Biochemist: The surface this antibody Fv covers is a patch of strands and loops, with a little helix, on an RNA-binding S4 domain-containing protein from Acetobacteraceae.

The target is: MAEGGEDRDWQRLDKWLWCARVAKTRAACSRMVEAGSVRINRQPTDKPHARLRPGDVLTLALGSPERGSVRIWRVLALGGRRGPASEARGLFEDLSAPPPSQQG

The starting design is: VH: QVQLVQSGAEVKKPGSSVKVSCKASGYTFTSYSMNWVRQAPGQGLEYLGIIYPNSGFANYNEKFKGRVTITADKSTSTAYMELSSLRSEDTAVYYCARGPGLGVLKFTEFDVWGQGTMVTVSS VL: DVVMTQSPLSLPVTLGQPASISCRSSQSLSFPKWPIDLYWFQQRPGQSPRRLIYQASNRDSGVPDRFSGSGSGTDFTLKISRVEAEDVGVYYCMQWMADPATFGQGTKLEIK

Structure prediction before any mutation:
Amino acid sequence: MAEGGEDRDWQRLDKWLWCARVAKTRAACSRMVEAGSVRINRQPTDKPHARLRPGDVLTLALGSPERGSVRIWRVLALGGRRGPASEARGLFEDLSAPPPSQQG
Amino acid sequence: QVQLVQSGAEVKKPGSSVKVSCKASGYTFTSYSMNWVRQAPGQGLEYLGIIYPNSGFANYNEKFKGRVTITADKSTSTAYMELSSLRSEDTAVYYCARGPGLGVLKFTEFDVWGQGTMVTVSS
Amino acid sequence: DVVMTQSPLSLPVTLGQPASISCRSSQSLSFPKWPIDLYWFQQRPGQSPRRLIYQASNRDSGVPDRFSGSGSGTDFTLKISRVEAEDVGVYYCMQWMADPATFGQGTKLEIK
Repeated sequence: MAEGGEDRDWQRLDKWLWCARVAKTRAACSRMVEAGSVRINRQPTDKPHARLRPGDVLTLALGSPERGSVRIWRVLALGGRRGPASEARGLFEDLSAPPPSQQG
Repeated sequence: QVQLVQSGAEVKKPGSSVKVSCKASGYTFTSYSMNWVRQAPGQGLEYLGIIYPNSGFANYNEKFKGRVTITADKSTSTAYMELSSLRSEDTAVYYCARGPGLGVLKFTEFDVWGQGTMVTVSS
Repeated sequence: DVVMTQSPLSLPVTLGQPASISCRSSQSLSFPKWPIDLYWFQQRPGQSPRRLIYQASNRDSGVPDRFSGSGSGTDFTLKISRVEAEDVGVYYCMQWMADPATFGQGTKLEIK
């Protein structure tokens, strides 16, 4: 990996969003960030290269203004690659969703 | 209608810990986060942290990291704040206050406060 | 941390006269496409804080219309158009555009 000699605890926001499958392409993830759709620890950003670390809390404004939703995610891990959906689900915890075992 | 009711006043010795409870009623507890704030006598307000009841995840003001633990019990609609290694400077009224809605677009952050819990730390 | 600085810290006012409280942040709270998470609270003697204003200018339900909030960037103002006896207390601004949430020092409003 390009970071083979680097042991850093952060990742570019746009790459992480792509690994987490927020959008289909990295360019779409970059555009989402540039559009002002993301807060990191509540701080809004428009920088696709903003540094994201495990433990950060993301606020994501998803969808159109009329039908959009806000998601609040805890970053659990940095993305190594864009893998299958099951791998992407391991990168974050949705703080606004019911726990996985919460059934009546 | 929406109400946050806190546990009663506490007197503690330095080096001990205190756990304050905050019971929510009048709304769906798991649909909102919960904040904790304190106020030393005659002083201003200081943020401690937030709990997300669905996940149990808490995020803390760095000033208190390592001494404060915030938890929630969904079955009783109750949030808790525990502060350890108490010092005289921790003497304060401790408040819970409702946080932002989770998955719902509502502007509820700090819109409802508990009545406060006085914690006195003295030898 | 974002530092919030209020002025004045003490505000004696004659009943029926206007009052104005300033709050300044150490960094801009304005960001395109996001509301400004700037709040005003009132704390009457012996009571818990009460939210008056959210998003800099939106008055909460049940808050009298003599209270208004304004501002952007680093400079925010709470105005009371005609002070009443029940307005006695301490007023706090708070930002939550960045973690942690931080409060101003408070402005004590008194009737003289």

Structural biologist: The structures and the shifts in binding all come from computation, not experiment. HC and LC mark the antibody's heavy and light chains, each numbered sequentially; residues without either label are the target's.

Biochemist: The first round changes LC Trp96 to Tyr. The tryptophan rests against Arg42, with a backbone hydrogen bond to it. What happens?

Structural biologist: Predicted affinity decreases sharply, and no reliable pose emerges. The broad indole may support the arginine better than a single ring does.

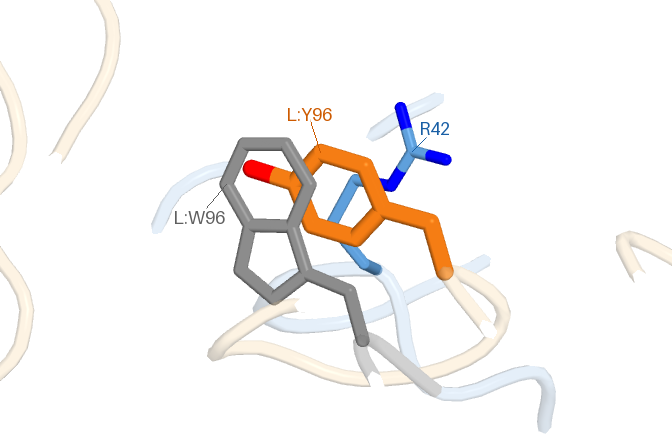
LC Trp96 to Tyr beside Arg42, with the old side chain gray, the new one orange and the target blue. The close-ups each come from a single predicted structure, whose polar contacts are dashed; only those that persist from model to model count as bonds in the text.

Biochemist: And LC Phe31 to Leu, where the ring touches Pro44, Thr45 and Asp46?

Structural biologist: There is a large decrease in predicted affinity, and the pose is uncertain. This stretch may prefer a flat aromatic partner.

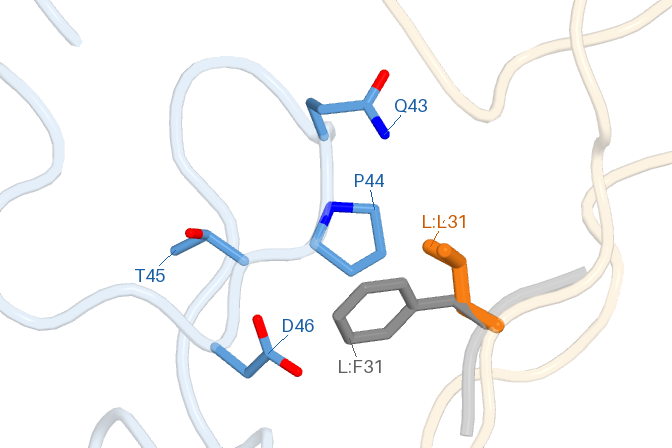
LC Phe31 to Leu, overlaid on the earlier pose, near Gln43, Pro44, Thr45 and Asp46.

Biochemist: LC Lys33 contacts Ala35 and hydrogen-bonds to its backbone. What about LC Lys33 to Met?

Structural biologist: Predicted affinity decreases steeply. No dependable structure results, but methionine lacks lysine's hydrogen-bonding amine, a plausible cost.

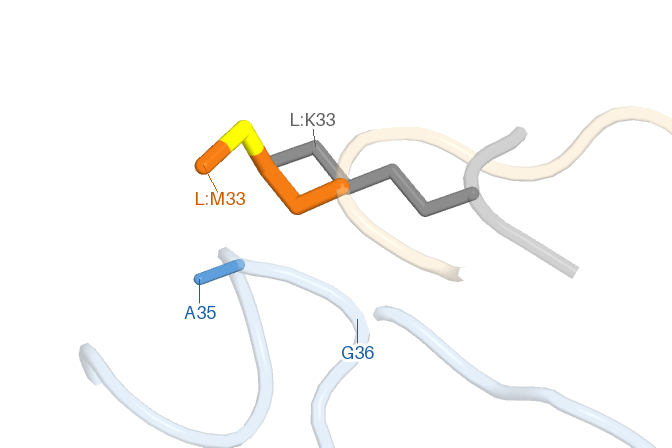
LC Lys33 to Met near Ala35 and Gly36.

Biochemist: What of HC Lys106 to Ser, at a CDR-H3 position with no consistent target contact?

Structural biologist: Predicted affinity increases, making this the running best. Serine makes no consistent contact either, and LC Trp34 loses touch with Val38, so the contacts don't explain the gain.

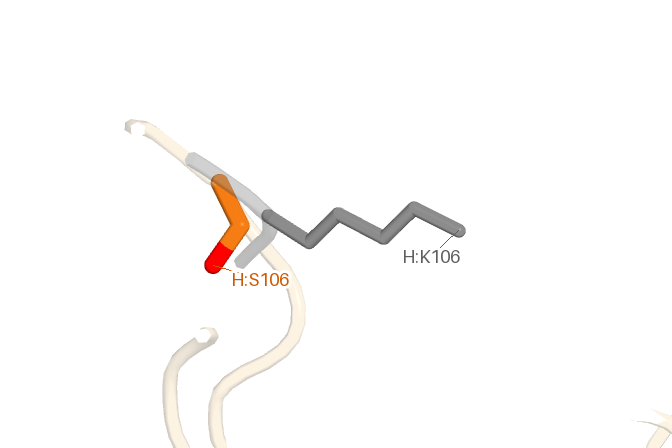
HC Lys106 to Ser, with no target residue close enough to draw.

Biochemist: HC Tyr52, in CDR-H2, lies against Ile72 and Leu95. How does HC Tyr52 to Ile fare?

Structural biologist: Predicted affinity decreases greatly, with no convincing pose. Isoleucine is hydrophobic, but perhaps too short and branched to span that pair.

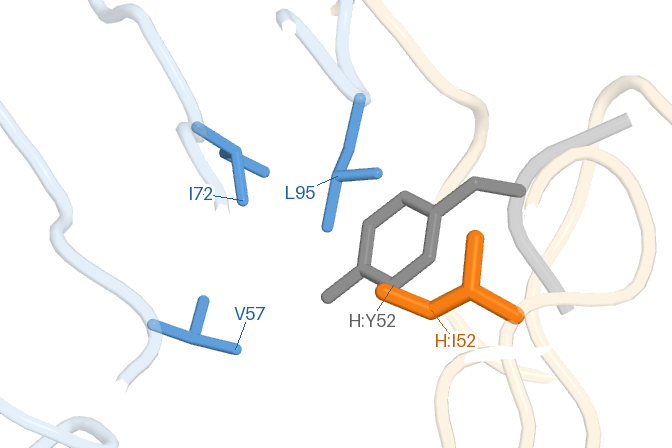
HC Tyr52 to Ile near Val57, Ile72 and Leu95.

Biochemist: And HC Tyr52 to Phe, against the same pair?

Structural biologist: Predicted affinity decreases, though less severely. The ring keeps both contacts, suggesting that aromatic shape does much of the work and the hydroxyl adds something.

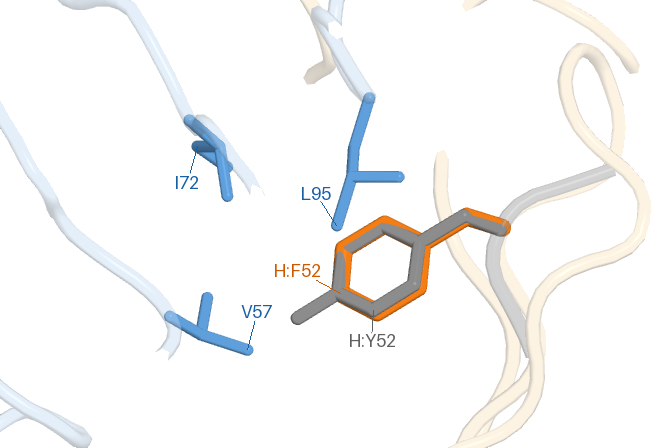
HC Tyr52 to Phe near Val57, Ile72 and Leu95.

Biochemist: HC Ser55 only grazes Glu93 and Leu95. What does HC Ser55 to Ala do?

Structural biologist: Predicted affinity is essentially unchanged, so serine stays. Alanine settles against both residues, but HC Phe57 loses Val57, possibly cancelling any benefit.

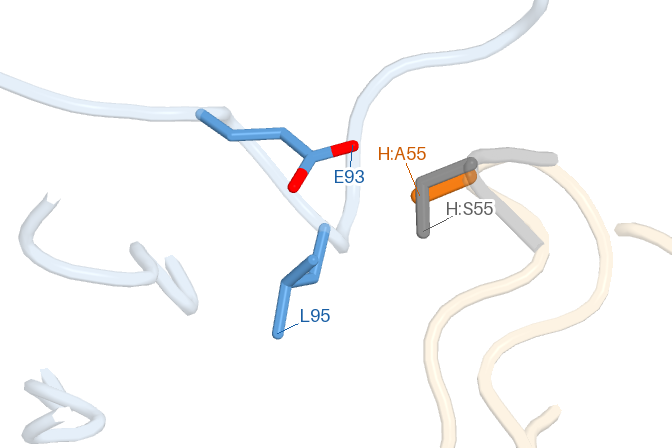
HC Ser55 to Ala beside Glu93 and Leu95.

Biochemist: That phenylalanine sits on Val57, Arg74 and Leu95. What about HC Phe57 to Tyr?

Structural biologist: It decreases predicted affinity. Tyrosine keeps Arg74 and Leu95 but loses Val57; accommodating the hydroxyl may shift the ring.

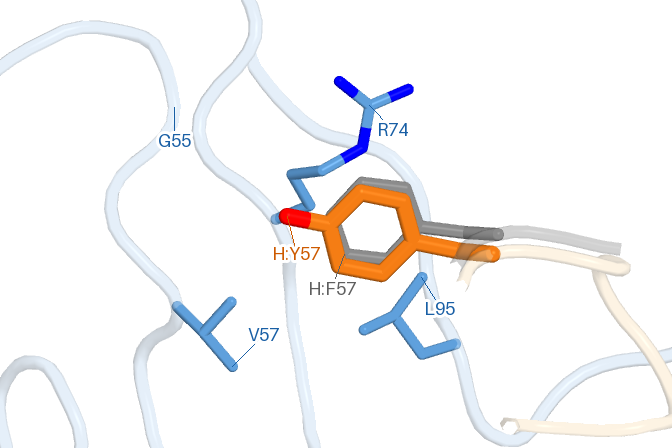
HC Phe57 to Tyr among Gly55, Val57, Arg74 and Leu95.

Biochemist: And HC Leu102 to Tyr, where the leucine meets Ser96?

Structural biologist: Predicted affinity decreases, although tyrosine reaches Arg71, Ala97 and Pro98 as well as Ser96. LC Asp99 stops packing against Asn41, so the added bulk might disturb the fit elsewhere.

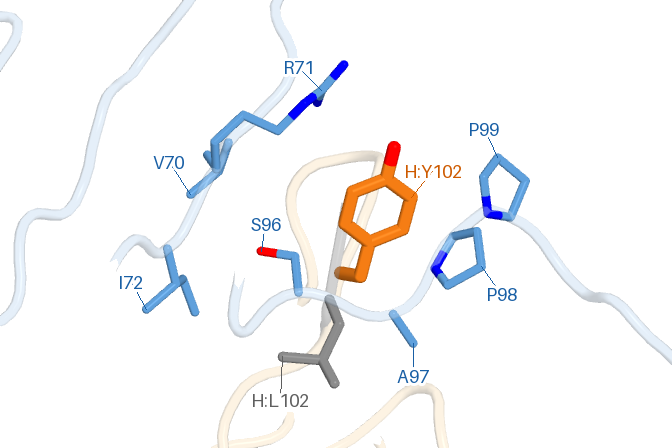
HC Leu102 to Tyr near Arg71, Ser96, Ala97 and Pro98.

Biochemist: In CDR-L3, LC Met97 leans on Pro44. What follows from LC Met97 to Trp?

Structural biologist: A large decrease in predicted affinity. Tryptophan keeps Pro44 and adds packing and a backbone hydrogen bond with Gln43. However, LC Trp96 loses its backbone hydrogen bond to Arg39, and LC Asp99 its packing against Asn41. The big ring probably displaces its neighbours.

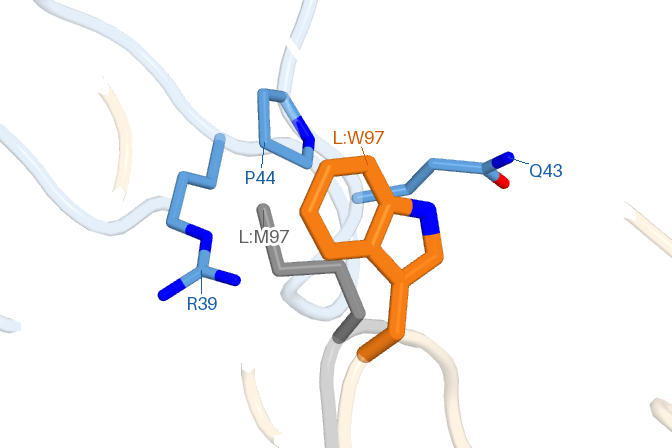
LC Met97 to Trp near Arg39, Gln43 and Pro44.

Biochemist: LC Trp96 to Tyr comes up again, now alongside HC Ser106. Here the tryptophan rests on Arg42 and has backbone hydrogen bonds to both Arg39 and Arg42. What is the result?

Structural biologist: Again predicted affinity decreases sharply, leaving no trustworthy pose. Tyrosine offers the same backbone, so the indole itself seems to matter.

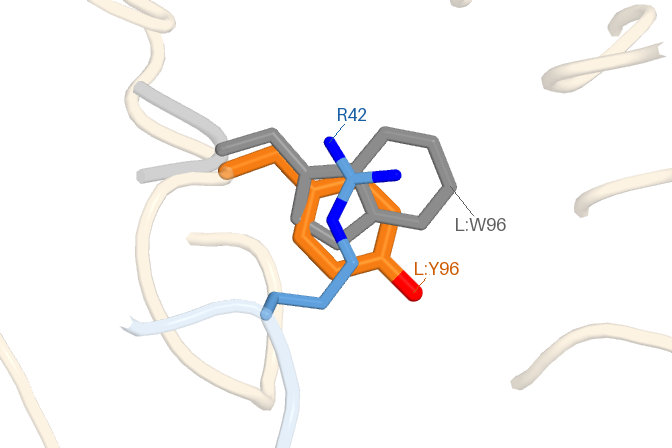
LC Trp96 to Tyr beside Arg42.

Biochemist: How about HC Asn54 to Tyr, where the asparagine touches Pro98?

Structural biologist: Predicted affinity decreases. Tyrosine trades Pro98 for Ser96 and Ala97, perhaps a poorer fit along this target loop.

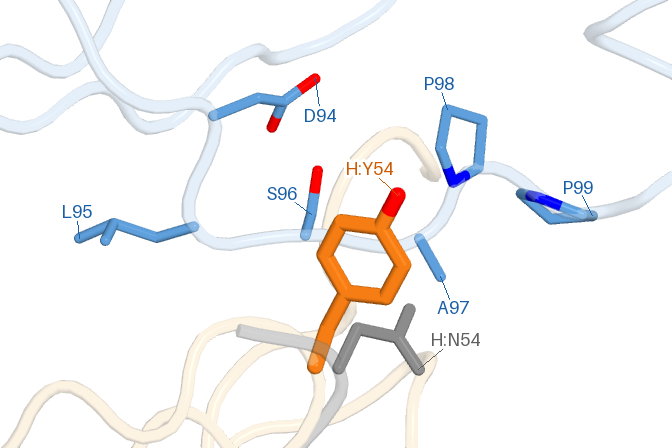
HC Asn54 to Tyr beside the target stretch from Asp94 to Pro99.

Biochemist: And HC Phe57 to Gln, replacing the ring on Val57, Arg74 and Leu95?

Structural biologist: The decrease in predicted affinity is large, and the binder cannot be placed with confidence. Together with the tyrosine result, this suggests a preference for a wholly nonpolar ring.

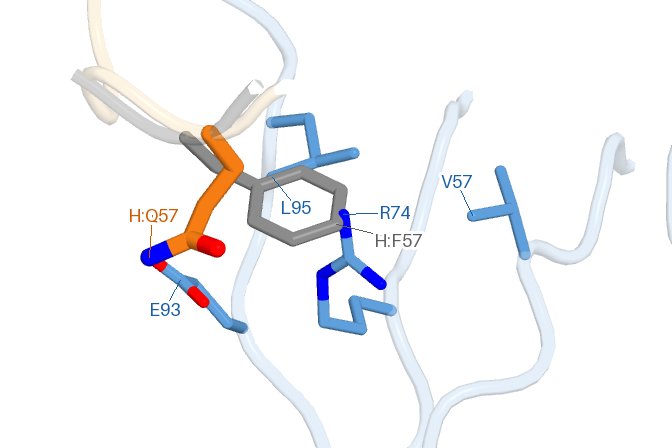
HC Phe57 to Gln near Val57, Arg74, Glu93 and Leu95.

Biochemist: The next round combines HC Asn54 to Tyr, HC Ser55 to Tyr and LC Phe31 to Met. The asparagine touches Pro98, the serine brushes Glu93 and Leu95, and the phenylalanine covers Pro44, Thr45 and Asp46. How do they fare?

Structural biologist: Predicted affinity decreases greatly, without a reliable pose. Adjacent tyrosines could crowd CDR-H2 while CDR-L1 loses a ring, but the effects can't be separated.

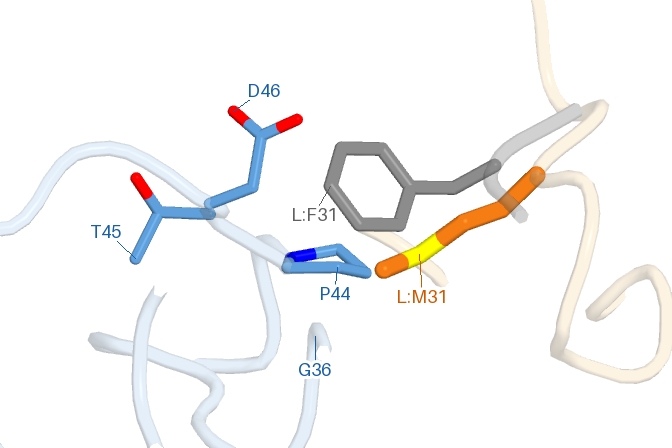
LC Phe31 to Met, overlaid on the earlier pose, near Gly36, Pro44, Thr45 and Asp46.

Biochemist: What about HC Pro100 to Met, where the proline just grazes Arg42?

Structural biologist: Predicted affinity increases, and the edit joins the running best. Methionine only brushes Arg42 and Ile72, but HC Gly103 gains a backbone-to-backbone hydrogen bond with Ser96, HC Glu109 a salt bridge with Arg42, and LC Phe31 a contact with Gly36. Removing proline's backbone constraint may let CDR-H3 settle onto the target.

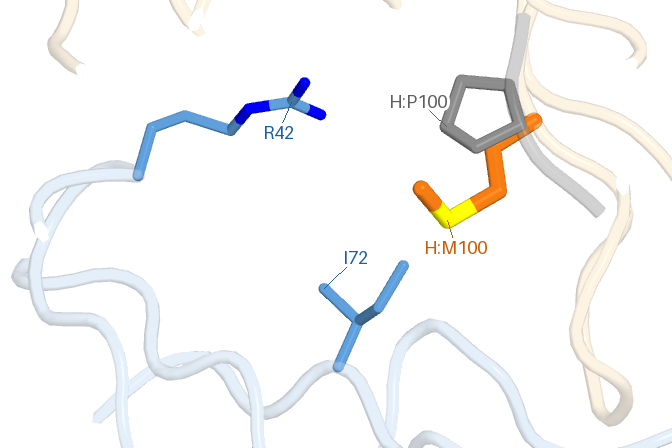
HC Pro100 to Met near Arg42 and Ile72.

Biochemist: Then come HC Gly101 to Lys, HC Val104 to Arg and LC Asp37 to Glu together. Neither HC residue has a consistent contact, while the aspartate forms salt bridges with Arg39 and Arg42. What happens?

Structural biologist: The combination increases predicted affinity, and all three edits are kept. Glutamate preserves both salt bridges, and the lysine and arginine find no regular target partner. HC Leu105 gains Ile72 and Ser96, and HC Phe107 gains Thr59, while LC Phe31 loses Thr45 and Asp46. Closer CDR-H3 packing may be the reason, but no single edit can take the credit.

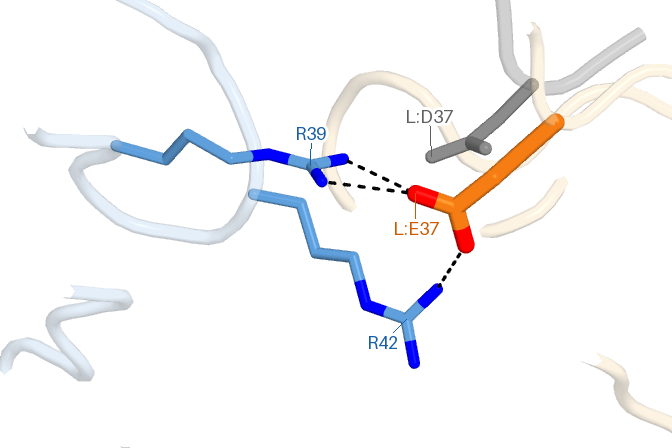
LC Asp37 to Glu beside Arg39 and Arg42.

Biochemist: And HC Ser31 to Thr with HC Tyr52 to Arg and LC Trp96 to Ser? The original serine skims Pro99, the tyrosine covers Ile72 and Leu95, and the tryptophan lies on Arg42, with backbone hydrogen bonds to it and Arg39.

Structural biologist: Predicted affinity decreases steeply, and the pose is unresolved. Losing both rings is a likely cause, given the earlier rounds, though these edits aren't isolated.

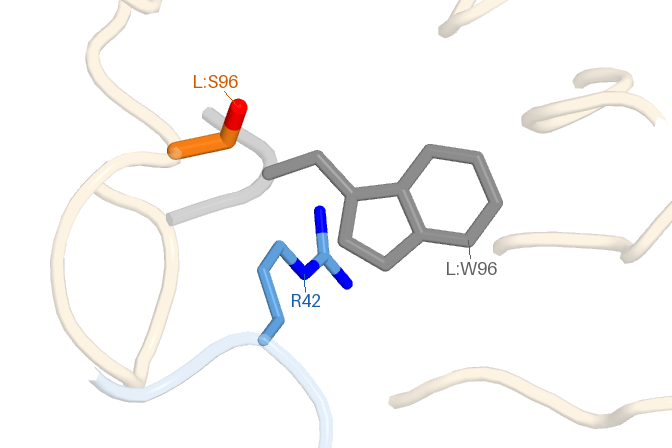
LC Trp96 to Ser beside Arg42.

Biochemist: Which design is best overall?

Structural biologist: The one carrying HC Pro100 to Met, HC Gly101 to Lys, HC Val104 to Arg, HC Lys106 to Ser and LC Asp37 to Glu. Its predicted affinity is far above the starting design's, and its interface is modelled with confidence.

Its sequence is: VH: QVQLVQSGAEVKKPGSSVKVSCKASGYTFTSYSMNWVRQAPGQGLEYLGIIYPNSGFANYNEKFKGRVTITADKSTSTAYMELSSLRSEDTAVYYCARGMKLGRLSFTEFDVWGQGTMVTVSS VL: DVVMTQSPLSLPVTLGQPASISCRSSQSLSFPKWPIELYWFQQRPGQSPRRLIYQASNRDSGVPDRFSGSGSGTDFTLKISRVEAEDVGVYYCMQWMADPATFGQGTKLEIK

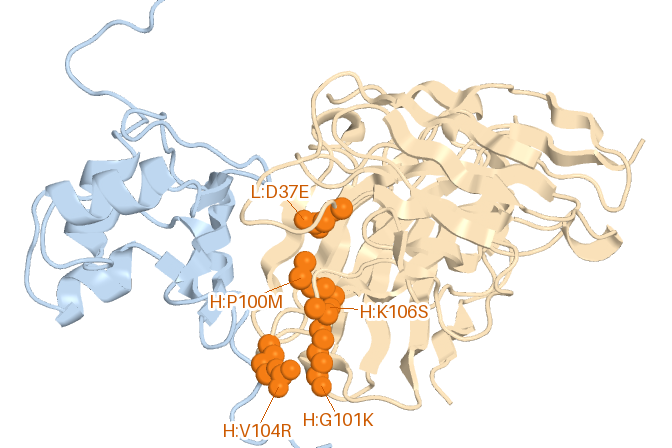
The whole final complex, with the target pale blue, the binder pale orange and the side chains that differ from the start as orange spheres.

Biochemist: So what does this target want from a binder?

Structural biologist: The predictions favor acidic partners for its arginines: LC Glu37 for Arg39 and Arg42, and HC Glu109 for Arg42, with the indole of LC Trp96 alongside. Nearby, they favor a ring at LC Phe31 against Pro44 and a hydrogen-bond donor at LC Lys33, which ends up bonding to Ser37. LC Trp34 also packs broadly, though no edit tests it.

On the hydrophobic patch of Val57, Ile72 and Leu95, they favor the rings of HC Tyr52 and HC Phe57, with a hydroxyl only on the former. In CDR-H3, they favor methionine over proline at HC position 100, and edits with little direct contact that seem to help HC Gly103, HC Leu105 and HC Phe107 meet the target. They argue against replacing the tested interface rings, or putting bulky aromatics in place of HC Asn54, HC Leu102 or LC Met97, even where that adds contacts.